# Designing a Minibinder Against a GNAT Acetyltransferase, Edit by Edit

The target is an acetyltransferase of the GNAT family from Eubacteriales, and the sequence shown may be one domain of it.

Target sequence: MEFTKEANRIFAKNADGKLIAEVTFPDRSATTVDIDHTFVDDSLRGQGVAGQLMLAAVDAIRAQGKKAIATCPYAVGWFQKNPEFSDLLDSEISRNK

Starting binder, the first baseline: PNYDFEENRKLFRERLRERDPERAEYYFEKYTNDFDNFVELWIDDPYLTIEDIIELFVNIILQ

Modelled complex:
Amino acid sequence: MEFTKEANRIFAKNADGKLIAEVTFPDRSATTVDIDHTFVDDSLRGQGVAGQLMLAAVDAIRAQGKKAIATCPYAVGWFQKNPEFSDLLDSEISRNK
Amino acid sequence: PNYDFEENRKLFRERLRERDPERAEYYFEKYTNDFDNFVELWIDDPYLTIEDIIELFVNIILQ
């Protein structure tokens, strides 16, 4: 599905303007972001949208030259089950938090 | 894993109640969106067991 991409937010709205998917990753420092929120509307369940949001977020964060921590519970689990993306994680920042 | 989201969601809730009966309803109410995202994480990965995902969910939420 298509996402609208902003510097620290990727989201989708349906034809009625309702927010139906969102991932946010506000700046935590000049070089790191915190993936702190993932949302998928009930209408999209069973379509793998949460994983699509994470892939889009990873791509956007890499394009900015940044690293990430994850405080969103889903994002924490997603990185653990998708270790090929773990190079994006800043483990020192996560531990100091 | 069953590919029907609603059946898998029900199974995940039942196993979470079994794992942590005192706090299961707290998780369902407070972390509904994350809970459903974790059900989809399980469905999308054929190598995960429901026990693996439940343990991950509980450990992340509790910390």

Structures and outcomes alike are computed: each effect is a structure prediction model's judgment of the interface, and no experiment has confirmed any of it.

## 1. N37K

What happens when a neutral side chain in the middle of the interface becomes a charged one? Asn37, on the binder's second helix, hydrogen-bonds to the target's Thr38 and Arg45 and packs against its Ala50 and Tyr74. The edit is N37K.

Result: the mutant is a poorer predicted binder, and the baseline stays. The model finds no reliable placement for Lys37, so its new contacts are unknown. A likely reason is charge: lysine brings a positive group to a spot beside the target's Arg45, which is also positive.

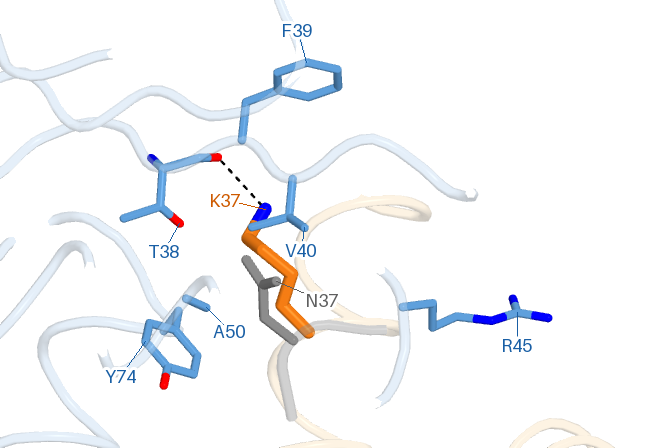
N37K in close-up, with the old side chain in gray, the new one in orange and the target's Thr38, Phe39, Val40, Arg45, Ala50 and Tyr74 in blue. Only one of the repeated predictions is pictured each time, with dashes for its possible hydrogen bonds; the text counts only contacts that most of the models share.

## 2. I61V

How much does one carbon matter at the edge of a greasy patch? Ile61, on the binder's third helix, packs against the target's Pro73. The edit is I61V, which keeps the branched shape but trims the side chain.

Result: the edit is expected to hurt, and the baseline is unchanged. Val61 has no dependable predicted position. The smaller side chain probably offers less hydrophobic surface to Pro73.

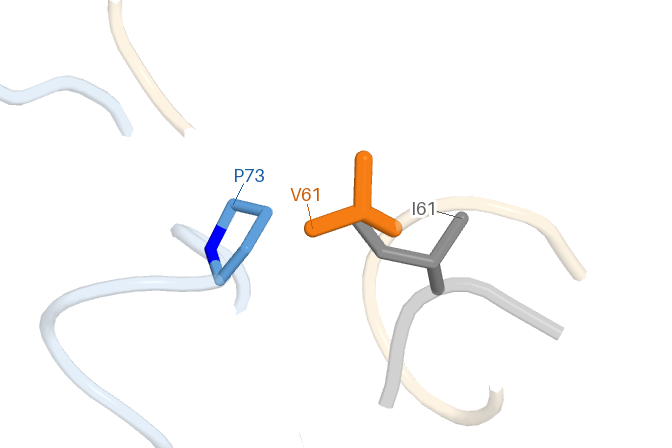
I61V in close-up, with the target's Pro73.

## 3. D44Q

Does a residue at the rim need its charge? Asp44 sits in the loop after the binder's second helix and only grazes the target's Gly48. The edit is D44Q, which swaps a negative side chain for a neutral, slightly longer one.

Result: this mutant is a poorer predicted binder, so Asp44 stays. Gln44 is not placed with confidence, and the old residue's faint contact does not explain the loss.

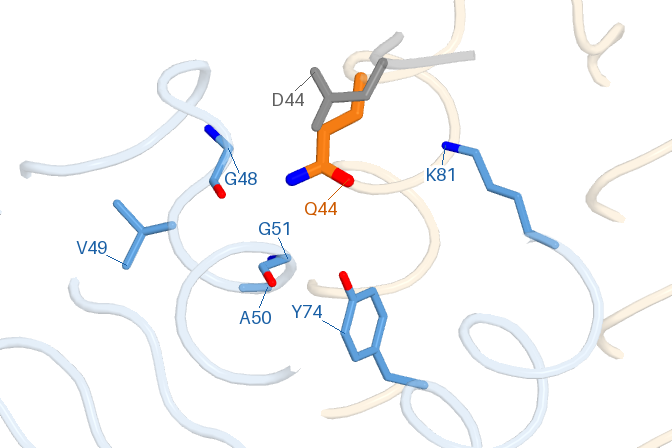
D44Q in close-up, with the target's Gly48, Val49, Ala50, Gly51, Tyr74 and Lys81.

## 4. D36E

Can a longer acid make more of a mixed neighborhood? Asp36, on the second helix, packs against the target's Arg45 but also lies near its Asp42, a like charge. The edit is D36E, which keeps the negative charge and adds one carbon.

Result: the mutant is a far better predicted binder and becomes the new baseline. Glu36 still packs on Arg45 and still sits near Asp42, but it now forms a salt bridge with Arg45. Elsewhere, the binder's Asn37 gains packing on the target's Val40, while Asp34 and Phe38 lose theirs on Pro73. The new salt bridge is a plausible source of the gain.

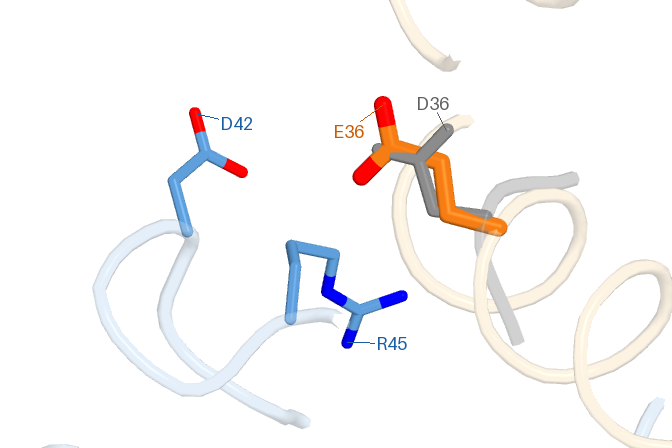
D36E in close-up, with the target's Asp42 and Arg45.

## 5. F38K

Will the second helix accept a charge in place of an aromatic ring? In the current baseline, the binder's Phe38 packs on the target's Gly77. The edit is F38K.

Result: the edit is expected to hurt badly, and Phe38 is kept. The model cannot settle on a pose for Lys38. The probable cause is the exchange of a large hydrophobic ring for a charged chain that gains little from a nonpolar surface.

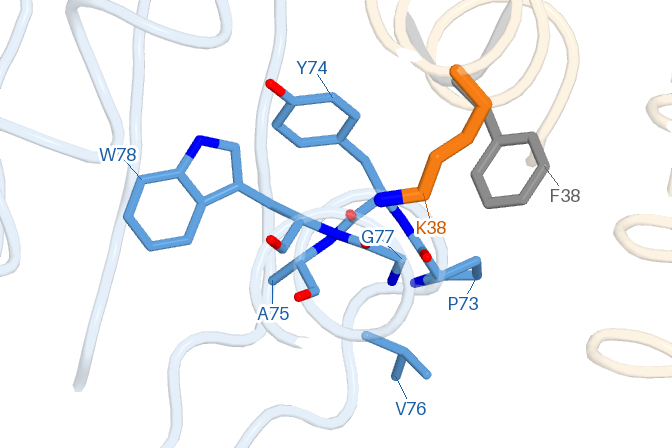
F38K in close-up, laid onto the earlier design's pose, with the target's Pro73, Tyr74, Ala75, Val76, Gly77 and Trp78.

## 6. E40D

If the charge stays, does the length of the side chain matter? Glu40, on the second helix, hydrogen-bonds to the backbone of the target's Gly46. The edit is E40D, one carbon shorter.

Result: the mutant is a poorer predicted binder, and the baseline keeps Glu40. Asp40 retains the hydrogen bond to Gly46's backbone, while the neighboring Leu41 loses its packing on the target's Gly77. Since the charge is unchanged, the shorter reach is the likelier problem, though the contacts show it only indirectly.

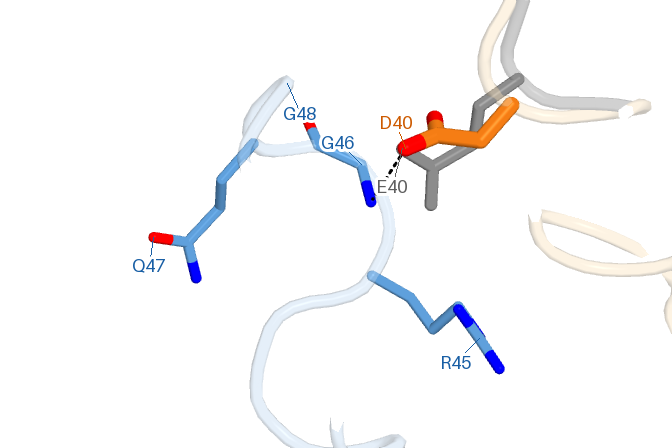
E40D in close-up, with the target's Arg45, Gly46, Gln47 and Gly48.

## 7. L41I

Can two side chains with the same atoms, branched differently, behave differently here? Leu41, on the second helix, packs on the target's Tyr74, Gly77, Trp78 and Lys81, and its own backbone hydrogen-bonds to Lys81. The edit is L41I.

Result: a far better predicted binder, and Ile41 joins Glu36 in the baseline. Ile41 itself touches less, keeping only Tyr74 and Trp78. Meanwhile the binder's Trp42 gains a hydrogen bond to the backbone of the target's Gly77. That neighboring bond may account for part of the gain; the contacts of residue 41 do not.

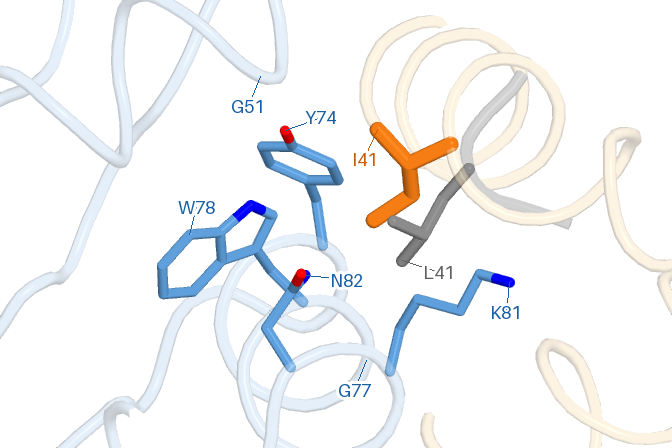
L41I in close-up, with the target's Gly51, Tyr74, Gly77, Trp78, Lys81 and Asn82.

## 8. E36D

With Ile41 in place, does position 36 still care which acid it holds? Glu36 packs on and forms a salt bridge with the target's Arg45, close to the like-charged Asp42. The edit is E36D, a return to the starting residue.

Result: the two are predicted to bind about equally well, and the baseline keeps Glu36. Asp36 makes the same contacts, salt bridge included. Around it, the binder's Arg9 gains a salt bridge with Asp42 but comes near Arg45, a like charge, and Ile41 gains packing on Gly77. Trp42 loses its hydrogen bond to Gly77 and its packing on Gln80, and Asp44 loses a salt bridge with Lys81. In this setting, the negative charge seems to matter more than its length.

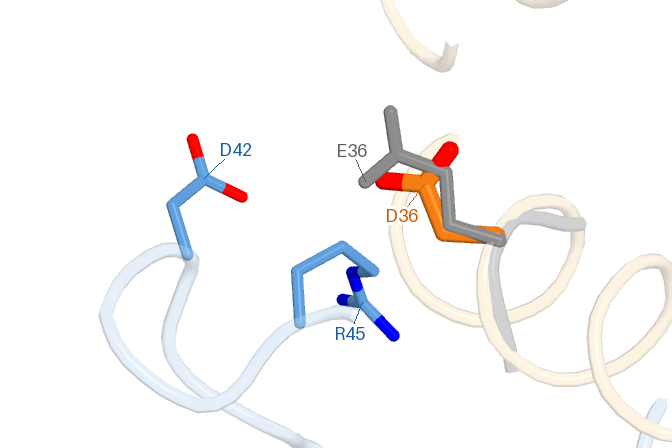
E36D in close-up, with the target's Asp42 and Arg45.

## 9. N37V

Could position 37 work through packing alone? Asn37 now packs on the target's Val40, Ala50 and Tyr74 and hydrogen-bonds to Arg45. The edit is N37V, which makes the side chain hydrophobic.

Result: the mutant is a much poorer predicted binder, and Asn37 remains. Val37 keeps all three packing contacts but loses the hydrogen bond, which its side chain cannot make. Ile41 gains packing on Gly77 and Lys81, yet Asp34 loses its hydrogen bond to Thr38 and its packing on Tyr74, and Trp42 loses its bond to Gly77's backbone. The missing polar group is the likely root.

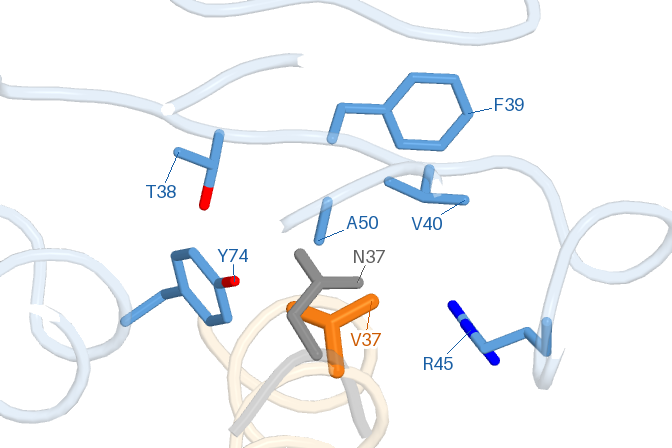
N37V in close-up, with the target's Thr38, Phe39, Val40, Arg45, Ala50 and Tyr74.

## 10. F5I

Does the first helix need an aromatic ring against an arginine? The binder's Phe5 packs on the target's Arg45. The edit is F5I, a smaller hydrophobic side chain.

Result: the edit is expected to help, and Ile5 enters the baseline beside Glu36 and Ile41. It still packs on Arg45, while Asp44 loses its salt bridge with Lys81. Nothing in these contacts explains the improvement.

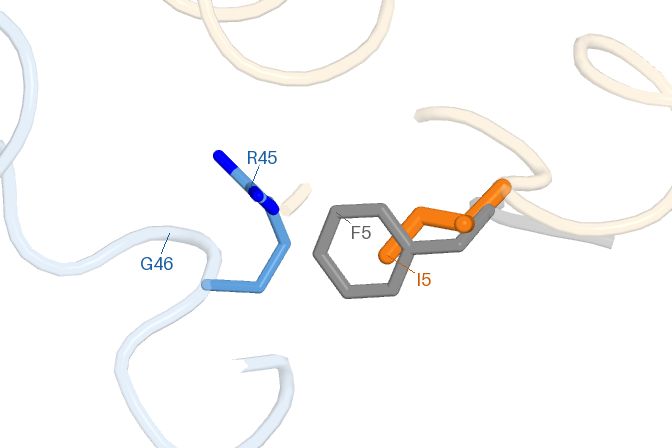
F5I in close-up, with the target's Arg45 and Gly46.

## 11. W42L

What does a tryptophan offer that a leucine cannot? Trp42, near the end of the second helix, hydrogen-bonds to the backbone of the target's Gly77 and packs on Gln80 and Lys81. The edit is W42L.

Result: predicted binding falls sharply, and the baseline retains Trp42. Leu42 touches only Lys81. Nearby, Glu40 gains packing on Arg45 but loses its packing on Gly46 and its hydrogen bonds to the backbones of Gln47 and Gly48; Ile41 gains packing on Lys81. Leucine is smaller and has no side-chain group for hydrogen bonding, which fits the loss.

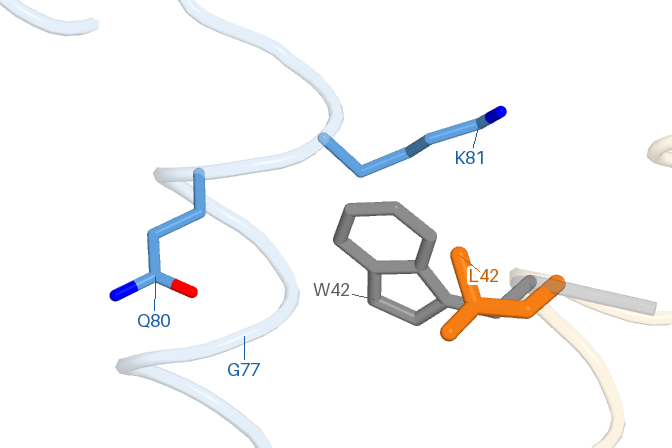
W42L in close-up, with the target's Gly77, Gln80 and Lys81.

## 12. D34T

Can a neutral polar residue replace an acid at position 34? Asp34, on the second helix, hydrogen-bonds to the target's Thr38 and packs on Pro73 and Tyr74. The edit is D34T.

Result: the mutant is a far poorer predicted binder, and Asp34 stays. Thr34 keeps only the packing on Tyr74. Glu40 also loses its salt bridge with Arg45, and Trp42 loses both its hydrogen bond to Gly77 and its packing on Gln80. Threonine can hydrogen-bond in principle, but none is predicted here, so the loss of the acid group is the likely trigger.

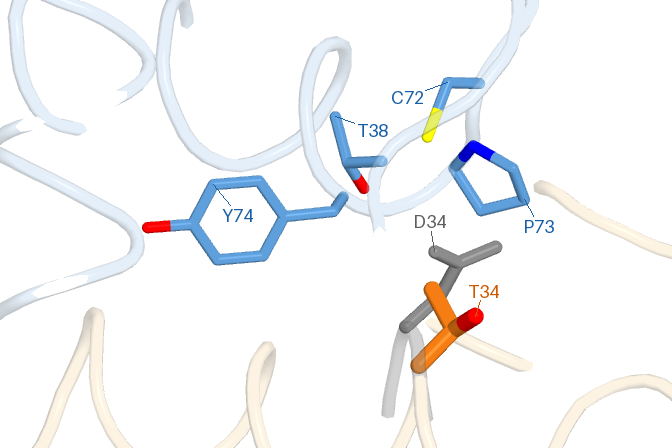
D34T in close-up, with the target's Thr38, Cys72, Pro73 and Tyr74.

## 13. F57W

Is there room for a bigger ring on the third helix? The binder's Phe57 packs on the target's Pro73. The edit is F57W, which stays aromatic but adds bulk.

Result: the edit is expected to hurt severely, and the baseline is unchanged. Trp57 has no trustworthy pose. Because both residues are aromatic, the extra size is the natural suspect.

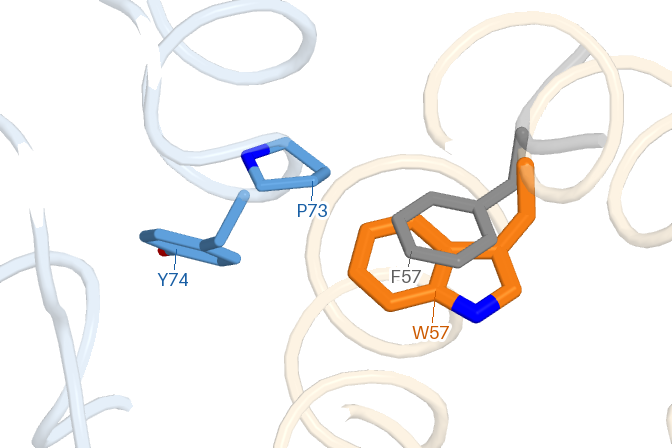
F57W in close-up, with the target's Pro73 and Tyr74.

## 14. N37I

Would a larger hydrophobic side chain suit position 37? Asn37 packs on the target's Val40, Ala50 and Tyr74 and hydrogen-bonds to Arg45. The edit is N37I.

Result: a much poorer predicted binder, so Asn37 is retained. Ile37 preserves the packing but not the hydrogen bond. Asp34 again loses its contacts with Thr38 and Tyr74, and Glu40 loses its salt bridge with Arg45. As with valine, the lack of a polar group is the probable cause.

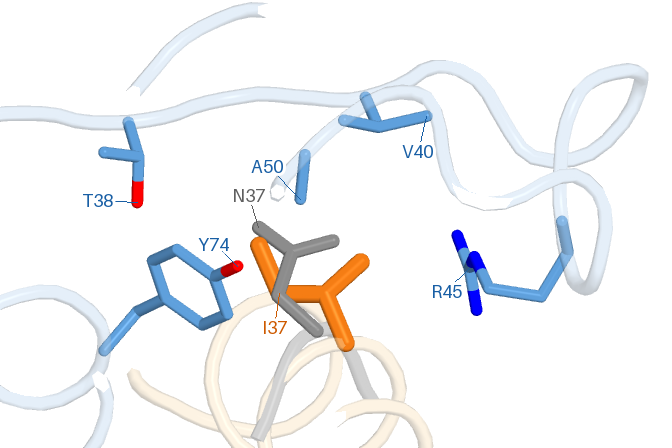
N37I in close-up, with the target's Thr38, Val40, Arg45, Ala50 and Tyr74.

## 15. I41K

Can position 41 carry a charge? Ile41 packs on the target's aromatic Tyr74 and Trp78. The edit is I41K.

Result: the mutant is predicted to bind far less well, and Ile41 stays. Lys41 is left without a confident position. Putting a charge where a hydrophobic side chain meets two aromatic residues is the likely fault.

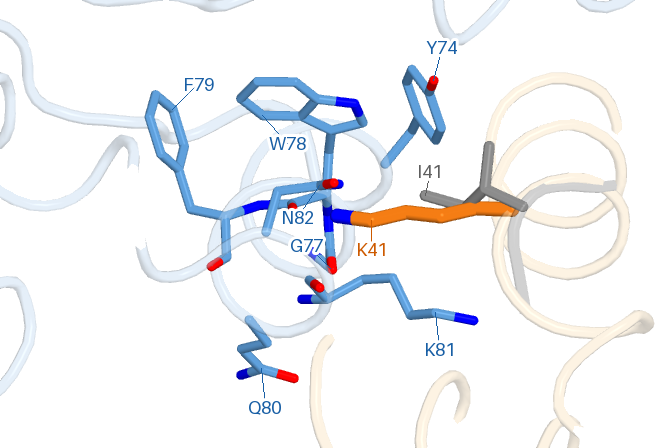
I41K in close-up, laid onto the earlier design's pose, with the target's Tyr74, Gly77, Trp78, Phe79, Gln80, Lys81 and Asn82.

## 16. N37T

Is a small polar side chain enough at position 37? Asn37 combines its hydrogen bond to the target's Arg45 with packing on Val40, Ala50 and Tyr74. The edit is N37T.

Result: a far poorer predicted binder, and the baseline holds. The model gives no firm pose for Thr37. Threonine is also polar, so polarity alone does not seem to be enough; asparagine's particular size and amide group may both count.

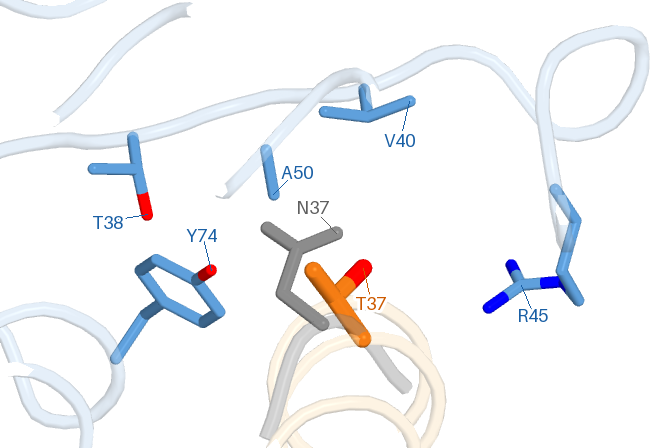
N37T in close-up, with the target's Thr38, Val40, Arg45, Ala50 and Tyr74.

## The best design

The overall best is the F5I mutant, which also carries D36E and L41I. It is predicted to be a far better binder than the starting design.

Final binder sequence: PNYDIEENRKLFRERLRERDPERAEYYFEKYTNDFENFVEIWIDDPYLTIEDIIELFVNIILQ

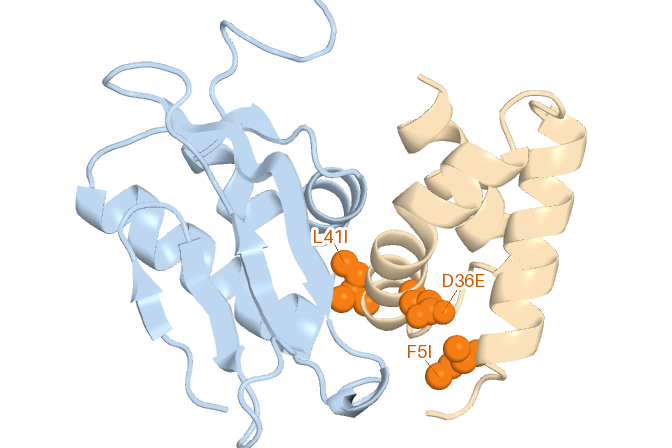
The whole final complex, with the target in pale blue, the binder in pale orange and the side chains that differ from the start as orange spheres.

## What this target wants from a binder

The predictions favor a second helix that mixes acids, one amide and hydrophobic side chains, each in its place. Around the target's Arg45, they favor negative charge: Glu40 over the shorter Asp, and an acid at position 36. Glu36 is far better than Asp at first, but about equal once Ile41 is present, so its length matters less surely than its charge. Asp34, facing Thr38, Pro73 and Tyr74, is favored over threonine.

Position 37 is the most demanding one tested. Asparagine is preferred to lysine, valine, isoleucine and threonine, which suggests that it needs both packing and the right polar group.

Against the surface from Pro73 to Lys81, the predictions favor Phe38, Ile41 and Trp42 on the second helix, supported by Phe57 and Ile61 on the third. Shape counts here: isoleucine is favored over leucine at 41 and over valine at 61, and phenylalanine over tryptophan at 57. Ile5 is favored over phenylalanine, and Asp44 over glutamine, for reasons the contacts leave open.

What to avoid is lysine at positions 37, 38 and 41, purely hydrophobic side chains at 37, and the loss of Trp42's ring.